Q: The target is the respiratory-chain NADH dehydrogenase 24 Kd subunit from Anaerococcus, possibly just one domain of it.

Target sequence: MKIQVCAGARCTMLGSDIIYNRLSDFVEEFNNRIYKGDLDVQEIELEIEMVTCNDVCKKNKKNSPVVIVDGKIFTNAKTQVIMEYILDKAFEENFK

Starting minibinder: NRKILYILVFYIEFYIIYNEDDEEFVEKMKEKFEELKEEIESEEEEEEEILKKLKRILNKLKKKFPESFVSFLKKLIEKAEKLINQ

The predicted pose of the binder on its target:
Amino acid sequence: MKIQVCAGARCTMLGSDIIYNRLSDFVEEFNNRIYKGDLDVQEIELEIEMVTCNDVCKKNKKNSPVVIVDGKIFTNAKTQVIMEYILDKAFEENFK
Amino acid sequence: NRKILYILVFYIEFYIIYNEDDEEFVEKMKEKFEELKEEIESEEEEEEEILKKLKRILNKLKKKFPESFVSFLKKLIEKAEKLINQ
Repeated sequence: MKIQVCAGARCTMLGSDIIYNRLSDFVEEFNNRIYKGDLDVQEIELEIEMVTCNDVCKKNKKNSPVVIVDGKIFTNAKTQVIMEYILDKAFEENFK
Repeated sequence: NRKILYILVFYIEFYIIYNEDDEEFVEKMKEKFEELKEEIESEEEEEEEILKKLKRILNKLKKKFPESFVSFLKKLIEKAEKLINQ
């Protein structure tokens, strides 16, 4: 599962660097707890990166900050909303 | 169905511990969830009873965490229940 945080000037001004740092810590903690020996709890590893400005930010200033999770676009992104979406989707992937 | 319960408890435990800085609370929660994991692995308790214990833990969290936080965890429980009842 790939998390992409917009590095555009407006998104950064509105706190995308803070969102990136918090999500990066979350990703690291999640990935560190992924394996439990006899019972594999999760085979999904999370990846996070900063990406160049998306047209969504440019078209409407209210869309910033932007976060993208496996192609799903979150506008006016909030860290808790993103974390819960990630956990919800990762949980579902255990049963596919 | 035991695997579904184990994964559910793992996700719930992770999110609670990740969102809490109180070391005493964290250690108490780790102990509670370890007991649930042992019950799941031993097969001593029925799946429904394990789910009831988990829901009881979440109800106690309503005093400490926002409603939306607890509601999300209950959503994961509901998803697990649907899978178990298939």

A: All structures and binding changes here are computed predictions, not measurements.

Q: What do L76M and K79R do in the binder's fourth helix?

A: Together they rank worse than the start. M76 rests on target F91 as the leucine does, and R79 keeps the lysine's salt bridges to target D88 and E92 while also reaching F91 and the D88 backbone. However, binder K75 loses its salt bridge to D88, and binder Y18 its packing on target D25. Those losses may outweigh the gains.

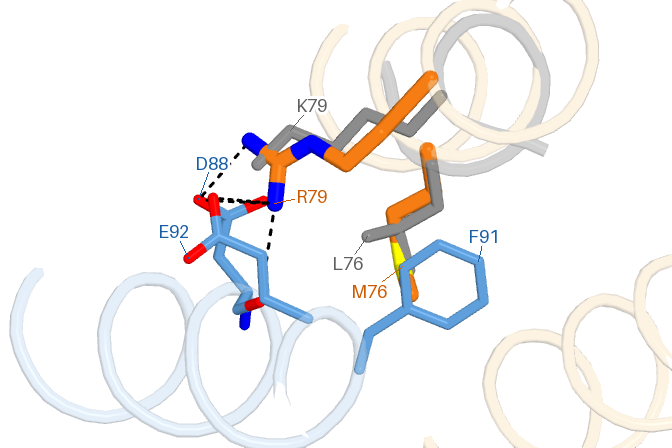
Binder edits K79R and L76M beside target D88, F91 and E92, with old side chains gray, new ones orange and target residues blue. Dashes in these pictures mark polar contacts in a single prediction; the text counts only contacts that most of the models share.

Q: How does the starting design respond to Y18R with L83N?

A: It ranks far worse, with no reliable binding pose. In the start, Y18 on the first helix lies against target D25, F26, E29 and M83, and L83 on the fourth covers target F95. Both replacements are much more polar, so lost hydrophobic packing is a plausible cause.

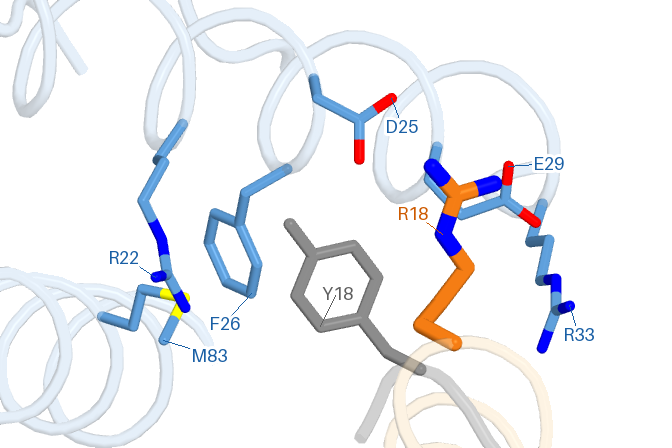
Binder Y18R, laid onto the earlier pose, with target R22, D25, F26, E29, R33 and M83.

Q: And I7G with I17Q, both in the first helix?

A: These are expected to reduce affinity sharply. Binder I7 nestles among target V41, F91, N94 and F95, whereas glycine only grazes L39 and F95. Q17 gains a hydrogen bond to target R33, which isoleucine hardly reaches. That probably cannot repay an emptied pocket, and glycine also tends to weaken helices.

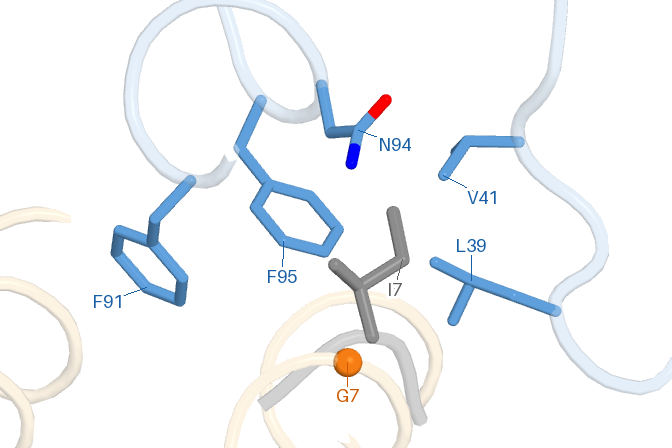
Binder I7G among target L39, V41, F91, N94 and F95.

Q: What about I7E, L8Y and Y11M?

A: The variant underperforms badly in silico, and its placement is uncertain. Position 7 puts a charge where a largely nonpolar pocket awaits, and position 8 grows bulkier where leucine meets target F91. Methionine replaces a ring that packs on target F30, L87, A90 and F91 and hydrogen bonds to N94 and the A90 backbone. Any of these could be responsible.

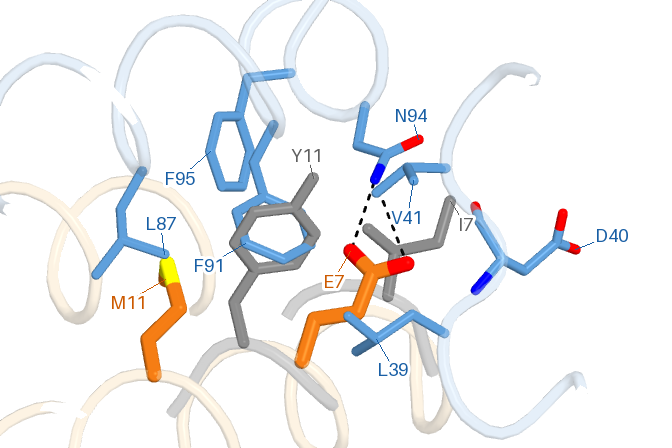
Binder Y11M and I7E with target L39, D40, V41, L87, F91, N94 and F95.

Q: How do I4L and L8F fare?

A: They rank far worse than the start, and no dependable pose emerges. Binder I4 packs on target F95, and binder L8 on target F91. Both replacements remain hydrophobic, which suggests that shape matters against these rings, though the trial does not separate the edits.

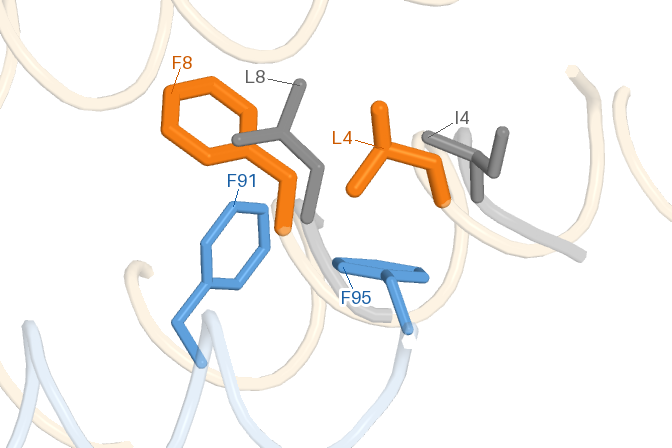
Binder I4L and L8F, laid onto the earlier pose, beside target F91 and F95.

Q: Suppose the edits are I7Y and F72R.

A: A large drop in affinity is expected, with no trustworthy docking. Tyrosine may be too big for the space I7 fills between target V41 and F95. Arginine, meanwhile, removes the fourth-helix ring that lies on target E84 and L87.

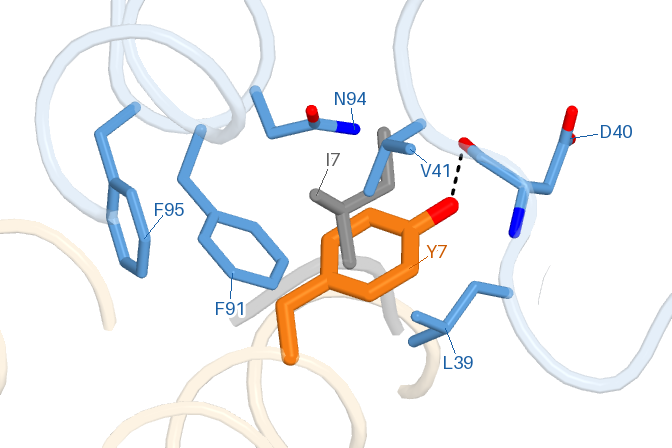
Binder I7Y with target L39, D40, V41, F91, N94 and F95.

Q: What happens when F72R is paired with S68W?

A: This pair ranks far worse than the start, and the binder shifts. W68 packs on target Q80 and E84, where serine only brushes Q80. R72 forms a salt bridge to target D88 but gives up E84 and L87. Binder L8 leaves target F91, and binder Y11 loses target F30 and its bond to the A90 backbone. The new contacts seem to come at the expense of the central packing.

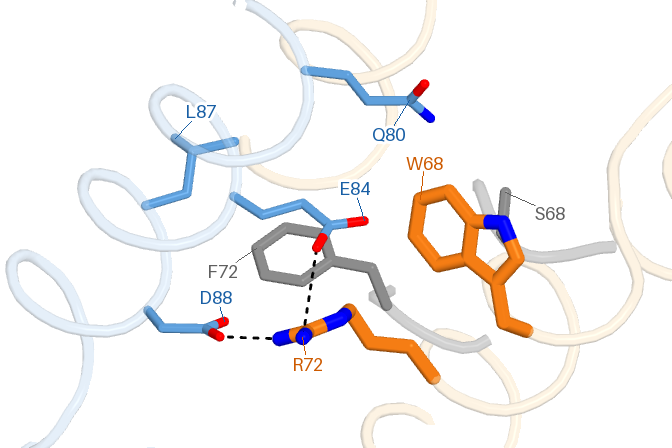
Binder F72R and S68W facing target Q80, E84, L87 and D88.

Q: What comes of K3R, I4V and Y6N, near the binder's N-terminus?

A: They outperform the start in silico, and all three carry forward in the running best. K3 scarcely reaches target D40, but R3 bonds to its backbone and forms salt bridges with D40 and E43. V4 keeps the contact with target F95. N6 trades packing on target L39 for a hydrogen bond to the D38 backbone, while binder F10, Y11 and F14 take up L39. Polar partners plausibly suit this acidic loop, although no single edit can be credited.

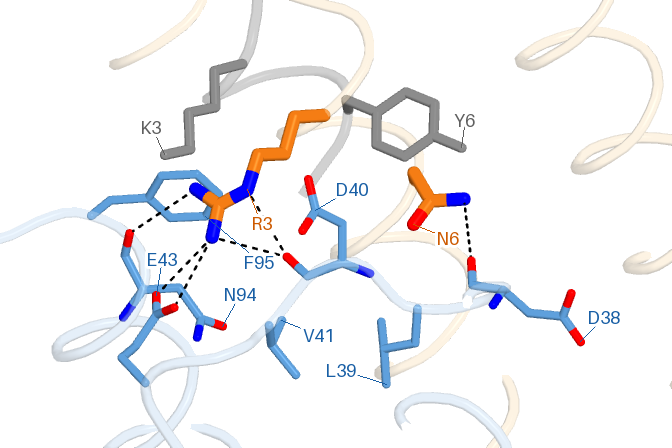
Binder K3R and Y6N with target D38, L39, D40, V41, E43, N94 and F95.

Q: On that design, what do D21Y and A80D do?

A: They are expected to reduce affinity. Binder D21, in a loop, has a salt bridge to target R22, while tyrosine finds no lasting partner. On the fourth helix, D80 presses a charge against target F91, which alanine barely meets. The pose moves, and binder I7 loses target N94 and F95. Either the lost charge pair or the poorly matched aspartate could explain it.

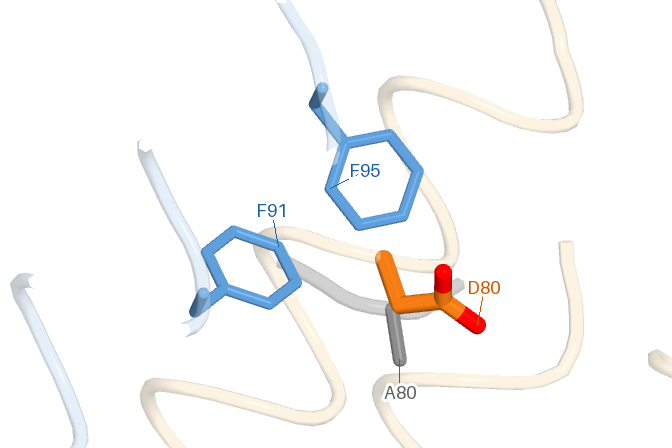
Binder A80D beside target F91 and F95.

Q: How do F10N and F14L, midway along the first helix, compare with the running best?

A: They rank about the same, so neither is kept. Binder F10 packs on target R33, D38 and L39; asparagine retains L39 and hydrogen bonds to R33 and the D38 backbone. L14 keeps the phenylalanine's contacts with target F26 and F30, exchanging L39 for E29 and R33. The new contacts may offset the lost rings.

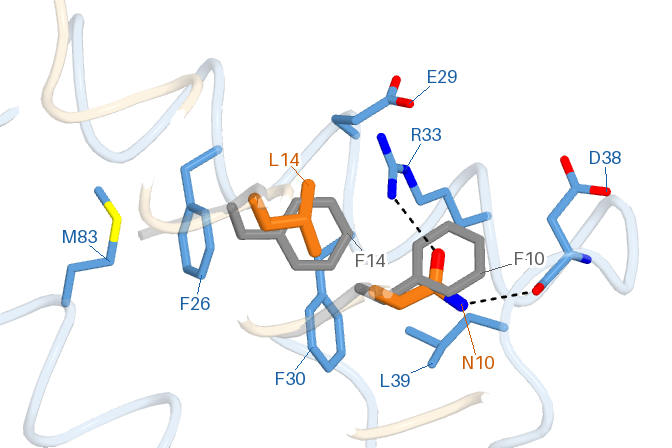
Binder F14L and F10N with target F26, E29, F30, R33, D38, L39 and M83.

Q: What is the prediction for R3Y, F10M and E20D?

A: They underperform heavily in silico. Y3 packs on target F95, abandoning the arginine's bonds to D40 and E43. M10 holds target D38 and L39 but not R33, and D20, in a binder loop, loses a faint touch on target R22. Losing the arginine's grip on the acidic loop is a likely contributor, though not an isolated one.

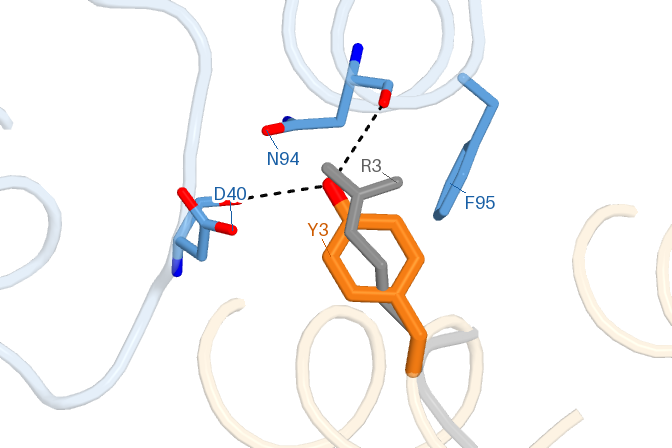
Binder R3Y with target D40, N94 and F95, the old binder laid onto the new pose.

Q: And I7V with Y18F?

A: These are expected to enhance affinity, and both join the running best. V7 reaches the same target residues as isoleucine: V41, F91, N94 and F95. F18 keeps target D25, F26 and M83, adds E29, and packs on R22 in place of a backbone hydrogen bond. Binder N6 now bonds to target D40, while binder R3 packs there and loses its salt bridges. Slightly smaller nonpolar side chains may seat the helix better, but either edit could supply the gain.

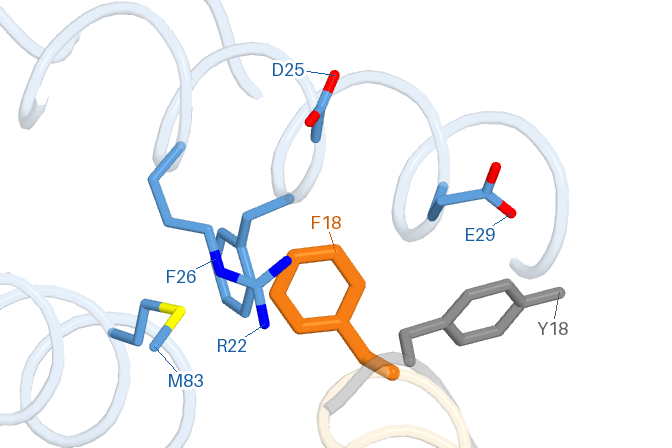
Binder Y18F with target R22, D25, F26, E29 and M83, the old binder laid onto the new pose.

Q: What follows from Y11F with F14L?

A: The design ranks worse than the running best. F11 retains the tyrosine's packing and adds target L39 and V41, but without a hydroxyl it loses the bond to the A90 backbone. L14 keeps target E29, F30 and R33 while letting go of F26 and L87. Since F14L is tolerated alongside F10N in an earlier design, the hydroxyl may matter, or leucine's effect may depend on its neighbors.

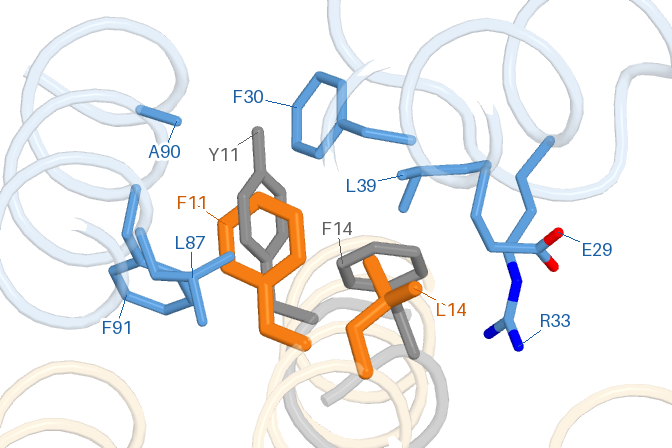
Binder Y11F and F14L with target E29, F30, R33, L39, L87, A90 and F91.

Q: What if F14L comes with E13S?

A: Expected affinity falls steeply. Binder E13 packs on target R33 and forms a salt bridge with it, and serine does neither. L14 also loses R33, along with target L87. Withdrawing both neighbors from that arginine may loosen the helix, and binder L8 does slip off target F91.

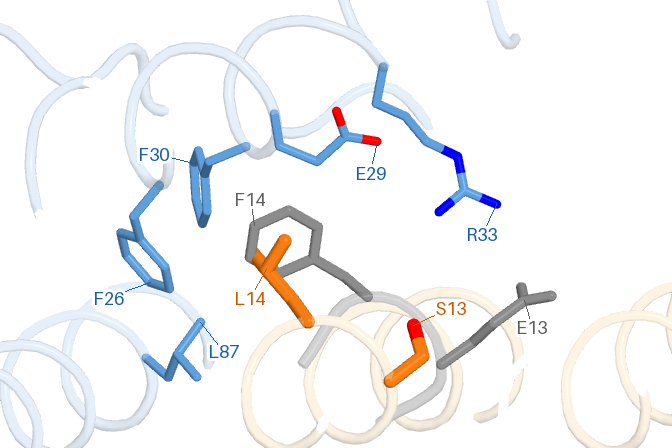
Binder F14L and E13S with target F26, E29, F30, R33 and L87.

Q: How about F10N, K37L and K74R?

A: They underperform the running best in silico. Binder positions 37 and 74, on the second and fourth helices, have no stable target contact before or after. F10 packs on target R33, I34 and V41, whereas N10 only skims K36, without the hydrogen bonds it makes in the earlier trial. Uncompensated loss of packing is the likeliest reading, though the other edits could act indirectly.

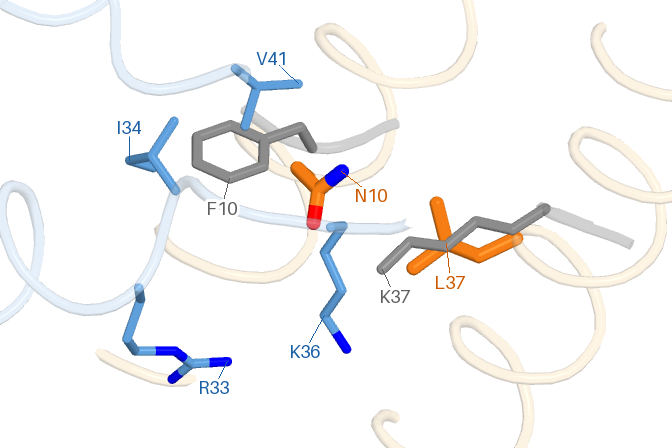
Binder F10N and K37L, with target R33, I34, K36 and V41.

Q: What do Y11V and L83F give?

A: A design that ranks far worse. Of the tyrosine's target partners, F30, L87, A90 and F91, valine keeps only L87, and the backbone hydrogen bond disappears. F83 still covers target F95 as leucine does. The contacts point to a hollow left at position 11, without clearing L83F.

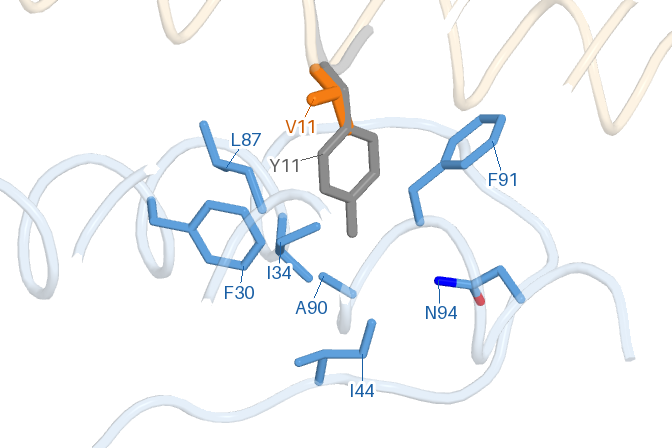
Binder Y11V among target F30, I34, I44, L87, A90, F91 and N94.

Q: And V4Y with F72G?

A: They are expected to reduce affinity greatly, and the binder has no convincing pose. Tyrosine may crowd target F95, where valine fits. Glycine strips away the ring lying on target E84, L87 and D88, and may destabilize the fourth helix.

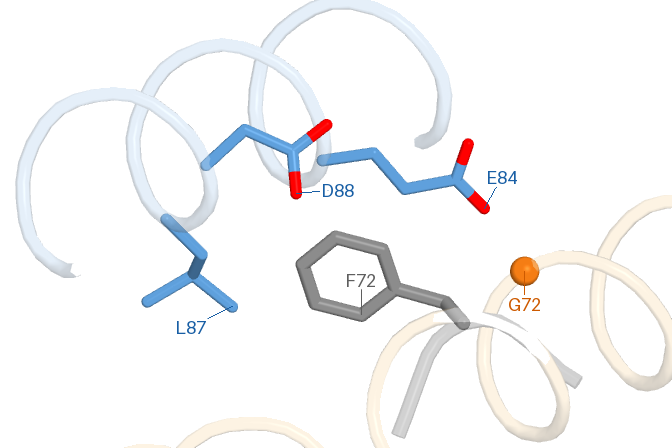
Binder F72G opposite target E84, L87 and D88.

Q: Which design is best overall?

A: The one carrying K3R, I4V, Y6N, I7V and Y18F. It ranks far better than the start, with a confidently predicted interface.

Its sequence: NRRVLNVLVFYIEFYIIFNEDDEEFVEKMKEKFEELKEEIESEEEEEEEILKKLKRILNKLKKKFPESFVSFLKKLIEKAEKLINQ

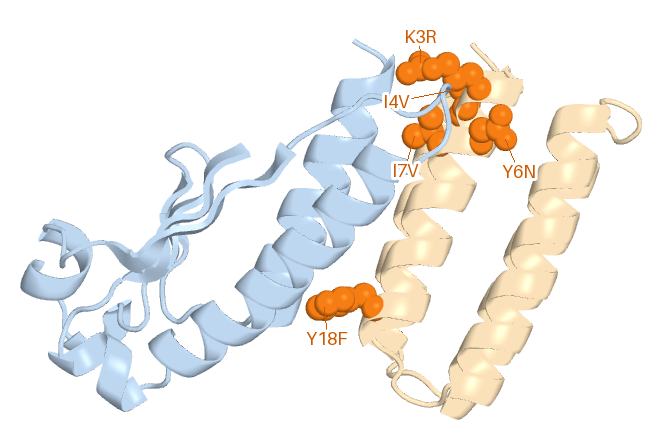
The final complex, with the target pale blue, the binder pale orange and side chains that differ from the start as orange spheres.

Q: What does this target want from a binder?

A: The predictions favor close-fitting hydrophobic side chains along the binder's first helix. Compact, branched V4 and V7, with L8, suit the patch around target F91 and F95. Binder Y11 supplies a ring against target F30, L87 and F91, plus a hydroxyl for the A90 backbone. Binder F10, F14 and F18 extend the packing past target I34, F26 and M83, although positions 10 and 14 show some tolerance. From the fourth helix, F72 covers target L87, L76 meets F91, and L83 meets F95.

At the rim, the favored design uses polar partners: binder R3 and N6 for target D40, binder E13 for target R33, binder Y15 for target E84, and binder K75 and K79 for target D88, with K79 also reaching E92.

The predictions argue against glycine, charge or a large ring at position 7, added bulk at 4 and 8, shrinking Y11, and replacing F72 with arginine or glycine. Because every trial combines edits, these preferences are inferences, but new rim contacts repeatedly fail to make up for disturbed central packing.